User: The target is a TRAM domain-containing protein from Natrialba: MTAIRDELAIAVGVGDRFCVEVAQCEGTLVATHPREGSPLDIAVVEGIDQLEGVPATPVEVEIEPRIVEDYVVGRLVAVDCSTPDLP
The starting nanobody is: QVQLQESGGGLVQAGGSLRLSCAASGTSYIFAGSGWYRQAPGKERELVAGILLRGYTNYADSVKSRFTISRDNAKNTVYLQMNSLKPEDTAVYYCAAVSGTDDFREYWGQGTQVTVSS

Backbone model:
């Protein structure tokens, strides 16, 4: 009934947006996934052309249906969003 | 280019066991998920077992505790161990895999027949 693809997309939140804090890990901006049920954390690797460094405040990212290494891909939508959605 | 090849199907008596294999070729892709579906004559295809990245597994209620899905990343192969087989398990079994690098594109095998005689 439910395809494996659909289960995966739901688990990582494809198409959803999250306000997350980012850090640089080996040259890549990464964030802890705010959804406890996600099997993957986020690599913010799209939409980042205008950034000149690691953002000091949380950023809004939209989850894409793509994985690099052990991260789901996030696309930067906005900088300086509200506090992260995590408790 | 990516191809999935099932093997291990056949005829087995009720209560017996079979191990299905699904070997992937033509890719260096990391699959985000893999699994087995089955389709009996006159029925819709149903998910039997799935395995996601990090080892998360899911099973249809009708096969829980009897079937086990596993993955060997070195061989790029997914297995379905089927124990305590029943005539109701008779179906064509299909391997499927989800690409992590192509918008979660699904790839499918051609299917392998499993027939469980009473």
């Amino acid at each position: 009934m439910t395809a494996i693809r659909d289960e995966l997309a739901i688990a990582v939140g494809v198409g959803d947006r999250f306000c997350v804090e980012v850090a640089q890990c080996e040259g890549t901006l990464v964030a802890t996934h705010p959804r406890e049920g996600s099997p993957l954390d986020i690599a913010v690797v799209e939409g980042i052309d205008q950034l000149e460094g690691v953002p000091a405040t949380p950023v809004e990212v939209e989850i894409e249906p793509r994985i690099v290494e052990d991260y789901v891909v996030g696309r930067l939508v906005a900088v300086d969003c509200s506090t992260p959605d995590l408790p | 280019q990516v191809q999935l090849q099932e093997s291990g199907g056949g005829l087995v008596q009720a209560g017996g066991s079979l191990r299905l294999s699904c070997a992937a070729s033509g890719t260096s892709y990391i699959f985000a998920g893999s699994g087995w579906y089955r389709q009996a004559p006159g029925k819709e295809r149903e998910l039997v077992a799935g395995i996601l990245l990090r080892g998360y597994t899911n099973y249809a209620d009708s096969v829980k505790s009897r079937f086990t899905i596993s993955r060997d990343n070195a061989k790029n192969t997914v297995y379905l161990q089927m124990n305590s087989l029943k005539p109701e398990d008779t179906a064509v079994y299909y391997c499927a895999a989800v690409s992590g690098t192509d918008d979660f594109r699904e790839y499918w095998g051609q299917g392998t027949q499993v027939t469980v005689s009473s």
How does it sit?

Expert: Every structure and outcome here is computed, not measured. Numbering is sequential along each chain.

The binder's Tyr37, Leu47 and Val98 gather around Ile4 on a target helix, while its CDR2 covers the loop carrying target Pro39. In CDR3, Phe104 lodges between that helix and the target's Pro65 to Ile67 stretch.

User: With that as the incumbent, what does A32N/G35M/T101W do?

Expert: Computed binding goes down sharply, and no reliable pose emerges. The original residues lie by target Leu8, Ile4 and Ile67, so added polarity or bulk may disrupt these hydrophobic contacts.

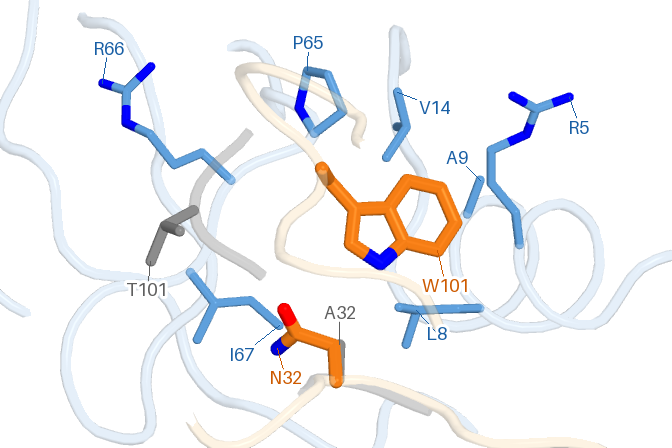
T101W and A32N overlaid on the earlier pose near target Leu8 and Ile67, with old side chains gray, new ones orange and target residues blue. The close-ups each come from a single predicted structure, whose polar contacts are dashed; the text follows the consensus of the predictions, so the two can differ.

User: What about S99G?

Expert: It is predicted to be beneficial and becomes the incumbent. Gly99 only grazes the target, but binder Tyr29 gains contact with target Glu69 and binder Ala32 with target Leu40, while a backbone hydrogen bond to target Ile67 disappears. Glycine may let CDR3 settle differently.

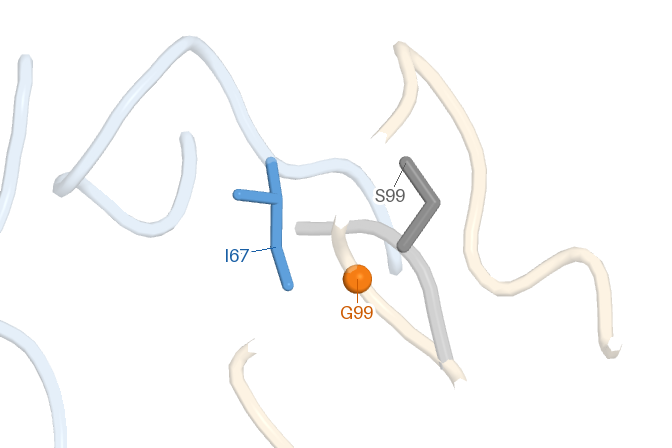
S99G near target Ile67, with the old binder overlaid on the new pose.

User: And L52N/G99Y?

Expert: This variant is expected to be a weaker binder. Polar Asn52 loses leucine's contact with target Leu8, and Tyr99 merely brushes target Ile67. Either substitution could be responsible.

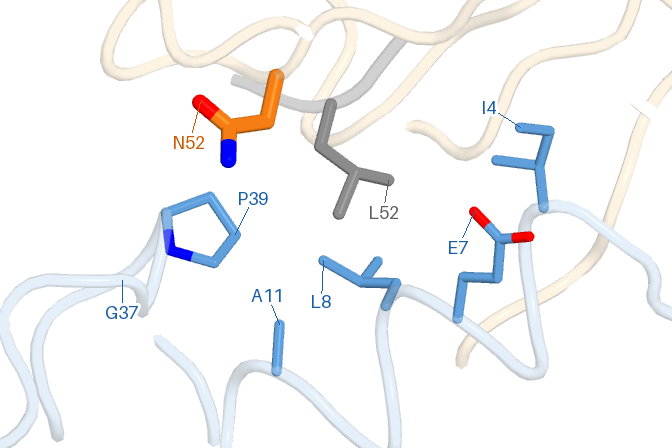
L52N near target Leu8 and Pro39.

User: How does T101R/D103T fare?

Expert: Computed binding goes up, and both substitutions are kept. Where threonine hardly reaches the target, Arg101 forms a salt bridge with target Glu69, whose backbone also gains hydrogen bonds to binder Asp102. Charge pairing plausibly helps, though Thr103, with little contact itself, may shape the loop.

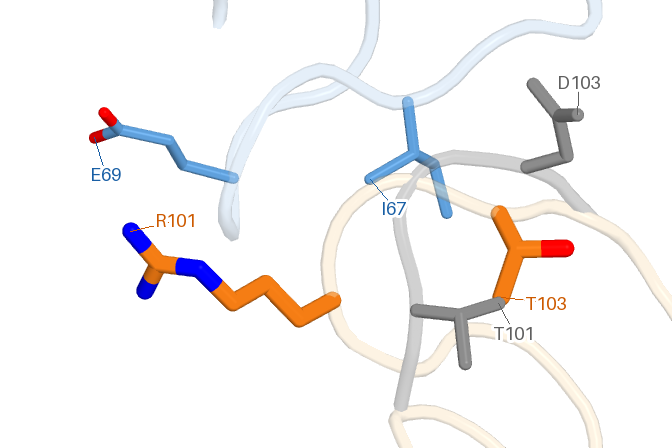
T101R/D103T near target Ile67 and Glu69, with the old binder overlaid on the new pose.

User: What happens with G33I/E106D?

Expert: The pair is predicted to be severely damaging. Ile33 adds packing against target Ile4 and Leu8, and Asp106 pairs with target Arg5, but the pose shifts and binder Tyr37 loses its hydrogen bond to the target backbone. The new contacts may come at the expense of a better seating.

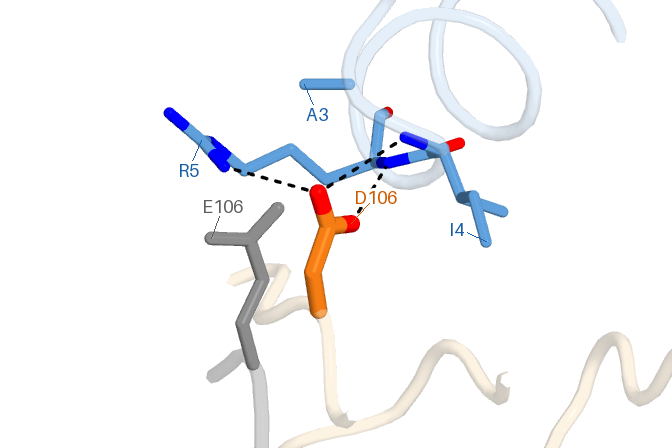
E106D beside target Ala3, Ile4 and Arg5.

User: And E106D alone?

Expert: It is predicted to be harmful. Asp106 makes a salt bridge with target Arg5 but gives up glutamate's packing there, and binder Asp102 loses its bonds to target Glu69. Reach seems to matter even when charge is conserved.

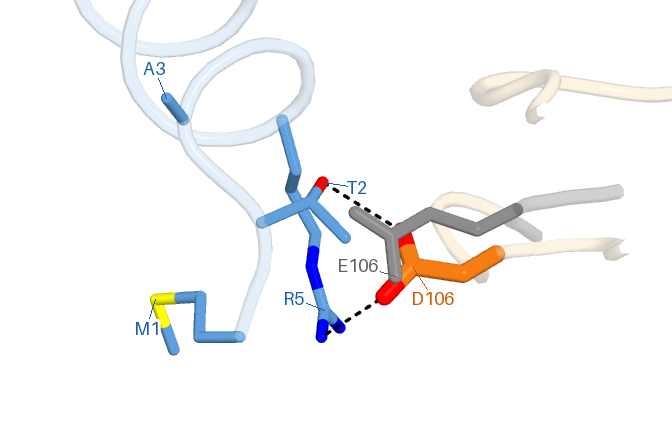
E106D beside target Thr2 and Arg5.

User: What does Y29W/G35K/G50R do?

Expert: Computed binding falls steeply, leaving no trustworthy pose. Both glycines border target Ile4, where long, charged side chains probably cannot fit, although replacing binder Tyr29, which rests on target Asp70, may contribute.

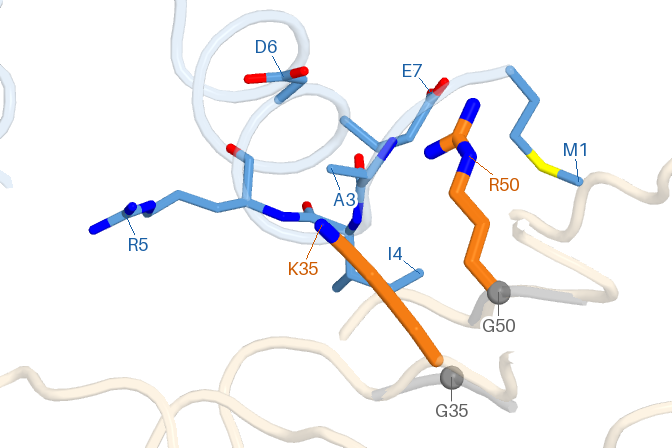
G50R and G35K overlaid on the earlier pose near target Ile4 and Glu7.

User: And S34K/L52V/E106S?

Expert: A much weaker binder is expected, with no dependable placement. The variant shortens side chains that rest on target Leu8 and Arg5 and adds a charge near target Ile4. These effects cannot be separated.

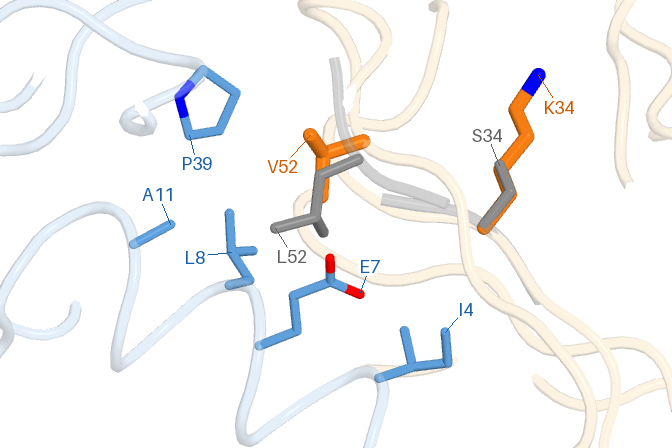
L52V and S34K near target Ile4, Leu8 and Pro39.

User: What about G33I alone?

Expert: The substitution is predicted to be deleterious. Unlike glycine, Ile33 presses against target Ile4, Glu7 and Leu8, but binder Leu47 and Leu52 lose contacts. The extra bulk may crowd its present surroundings.

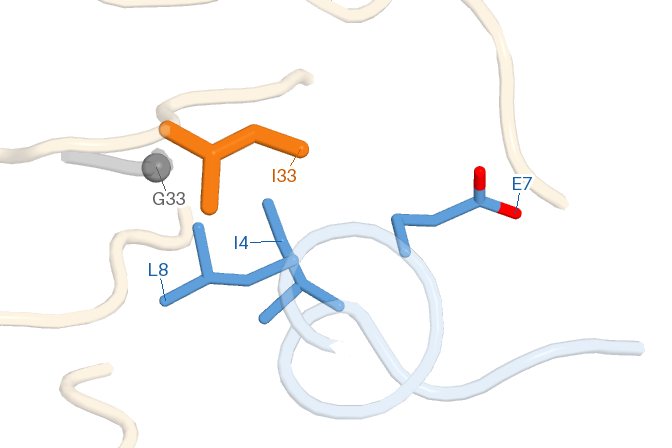
G33I beside target Ile4, Glu7 and Leu8.

User: How does L53F/N58D/Y59K do?

Expert: Computed binding goes down. Phe53 only skims target Pro39, which leucine packs against, Asp58 loses contact with target Met1, and Lys59 hardly engages. Looser CDR2 packing may explain the drop.

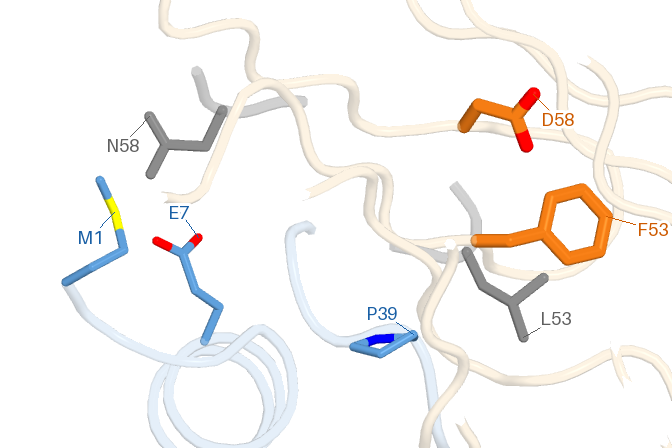
L53F and N58D near target Met1, Glu7 and Pro39.

User: And R54A/F104L?

Expert: Together they are predicted to be damaging. Ala54 loses arginine's salt bridge to target Asp41 and hydrogen bond to the target Ser38 backbone. Leu104 retains packing on target Pro65 and Ile67 but loses it along the helix. Both losses could matter.

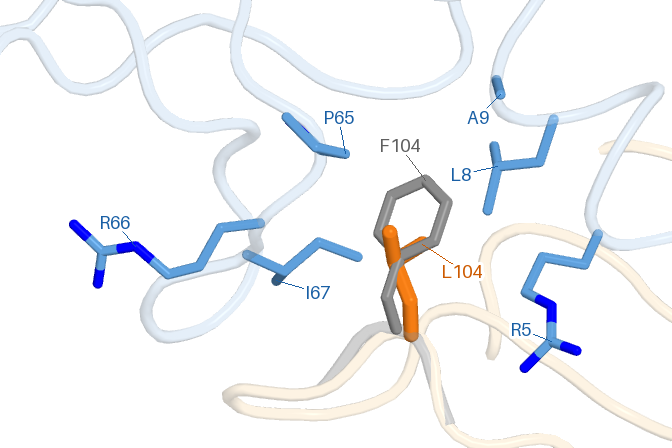
F104L among target Arg5, Leu8, Pro65 and Ile67.

User: What does R54Q do?

Expert: It is expected to give a weaker binder. Gln54 hydrogen-bonds to the target Gly37 backbone but, being uncharged, cannot replace the salt bridge to target Asp41. That suggests this loop favors arginine's charge and length.

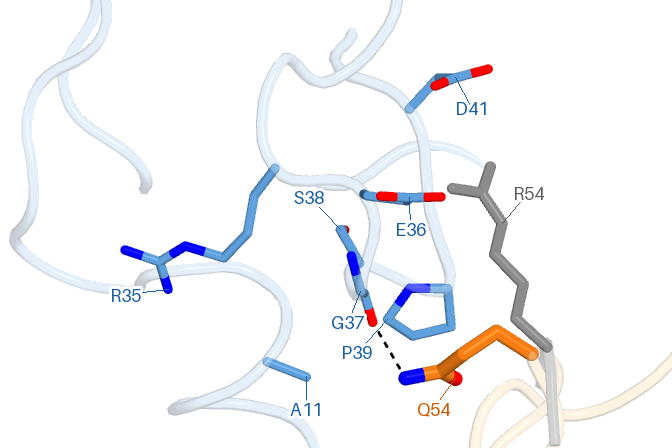
R54Q near target Gly37, Pro39 and Asp41.

User: And V98A?

Expert: It is predicted to be neutral, so the incumbent stays. Ala98 still meets target Ile4 and Arg5 but lets go of Leu8. Gains elsewhere, including a hydrogen bond from binder Glu106 to the target Arg5 backbone, may compensate.

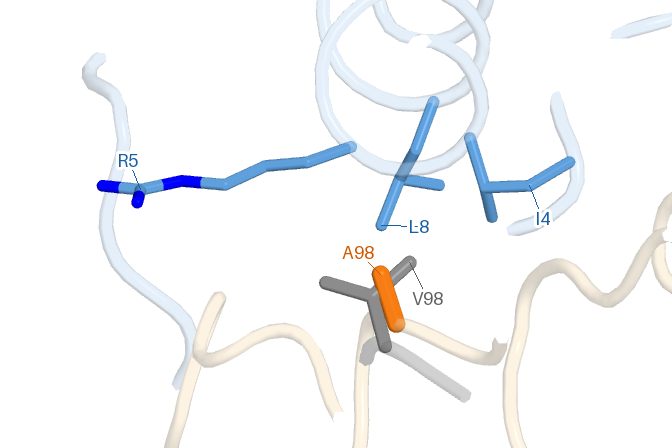
V98A beside target Ile4, Arg5 and Leu8.

User: What about G33I/Y56G/V98A?

Expert: Computed binding goes up markedly, making this variant the incumbent. Ile33 adds packing on target Ile4, Glu7 and Leu8, Ala98 holds target Ile4 and Leu8, and Gly56 removes a ring that scarcely reaches the target.

Since G33I alone is predicted to be harmful and V98A harmless, the substitutions may cooperate, with alanine perhaps making room for isoleucine against the same helix face. Y56G is not tested alone, so its share is unknown.

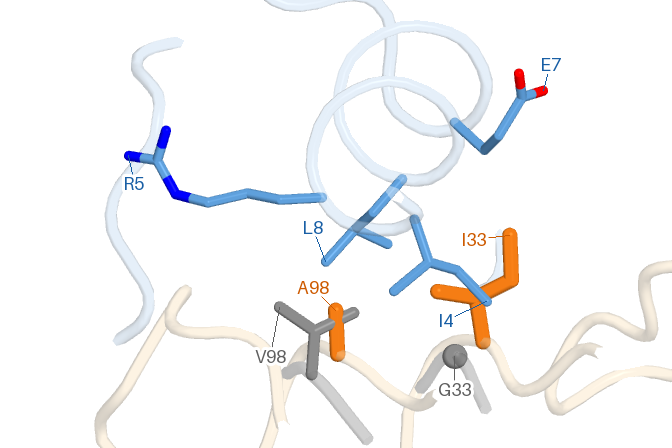
V98A and G33I beside target Ile4, Glu7 and Leu8.

User: How does Y29F/F104W/R105Y fare?

Expert: It is predicted to be tolerated, with no clear gain, and is not kept. Trp104 covers much the same surface as phenylalanine, suggesting either aromatic fits. Phe29 loses contact with target Asp70, and binder position 105 remains peripheral.

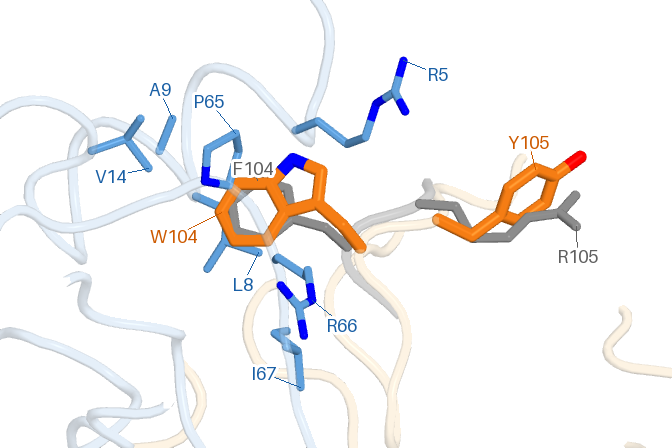
F104W and R105Y near target Arg5, Leu8 and Ile67.

User: And A32T/G99D?

Expert: The pair is predicted to be strongly deleterious, and no convincing pose forms. Binder Ala32 nestles among target Leu8, Pro39 and Leu40, where threonine may be too large. Asp99 could restrict CDR3 or put a charge against target Leu8 and Ile67.

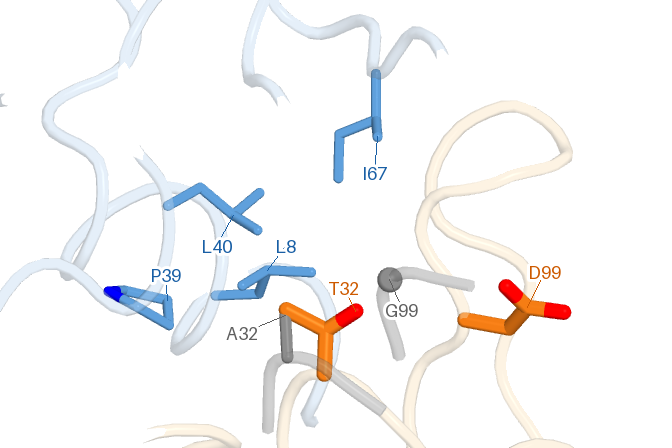
A32T/G99D near target Leu8, Pro39, Leu40 and Ile67.

User: Which design comes out best?

Expert: The one carrying G33I/Y56G/V98A/S99G/T101R/D103T, expected to be a far stronger binder than the start: QVQLQESGGGLVQAGGSLRLSCAASGTSYIFAISGWYRQAPGKERELVAGILLRGGTNYADSVKSRFTISRDNAKNTVYLQMNSLKPEDTAVYYCAAAGGRDTFREYWGQGTQVTVSS

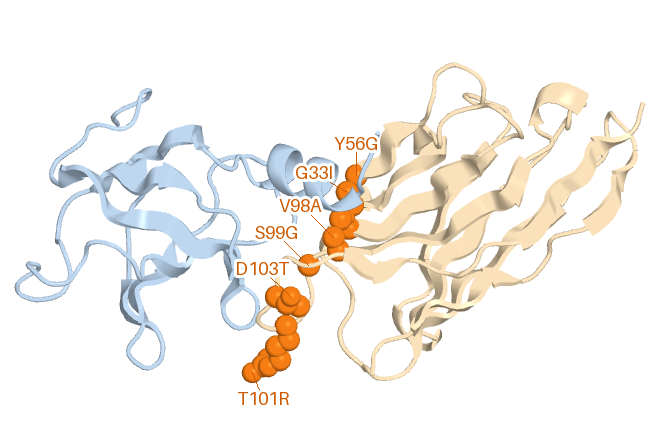
The final complex, with the target pale blue, the binder pale orange and side chains that differ from the start as orange spheres.

User: What does this target want from a binder?

Expert: The predictions favor a closely fitted hydrophobic surface over target Ile4 and Leu8, supplied by binder Ala32, Ile33, Tyr37 and Ala98, with a large aromatic at binder position 104 spanning helix and strand. Ile33 is favored only in the variant that also has Gly56 and Ala98, so bulk needs judging in context.

Around that core, they favor long charged side chains on the binder: Arg54 for target Asp41, Arg101 by target Glu69, and Glu106 against target Arg5. They also support keeping the binder's flexible Gly99 and hydrophobic Leu52.

They disfavor shortening binder Glu106 or removing the charge of Arg54. Larger or charged residues at binder positions 32, 34, 35, 50 and 99 also look risky, though that evidence comes from combined substitutions.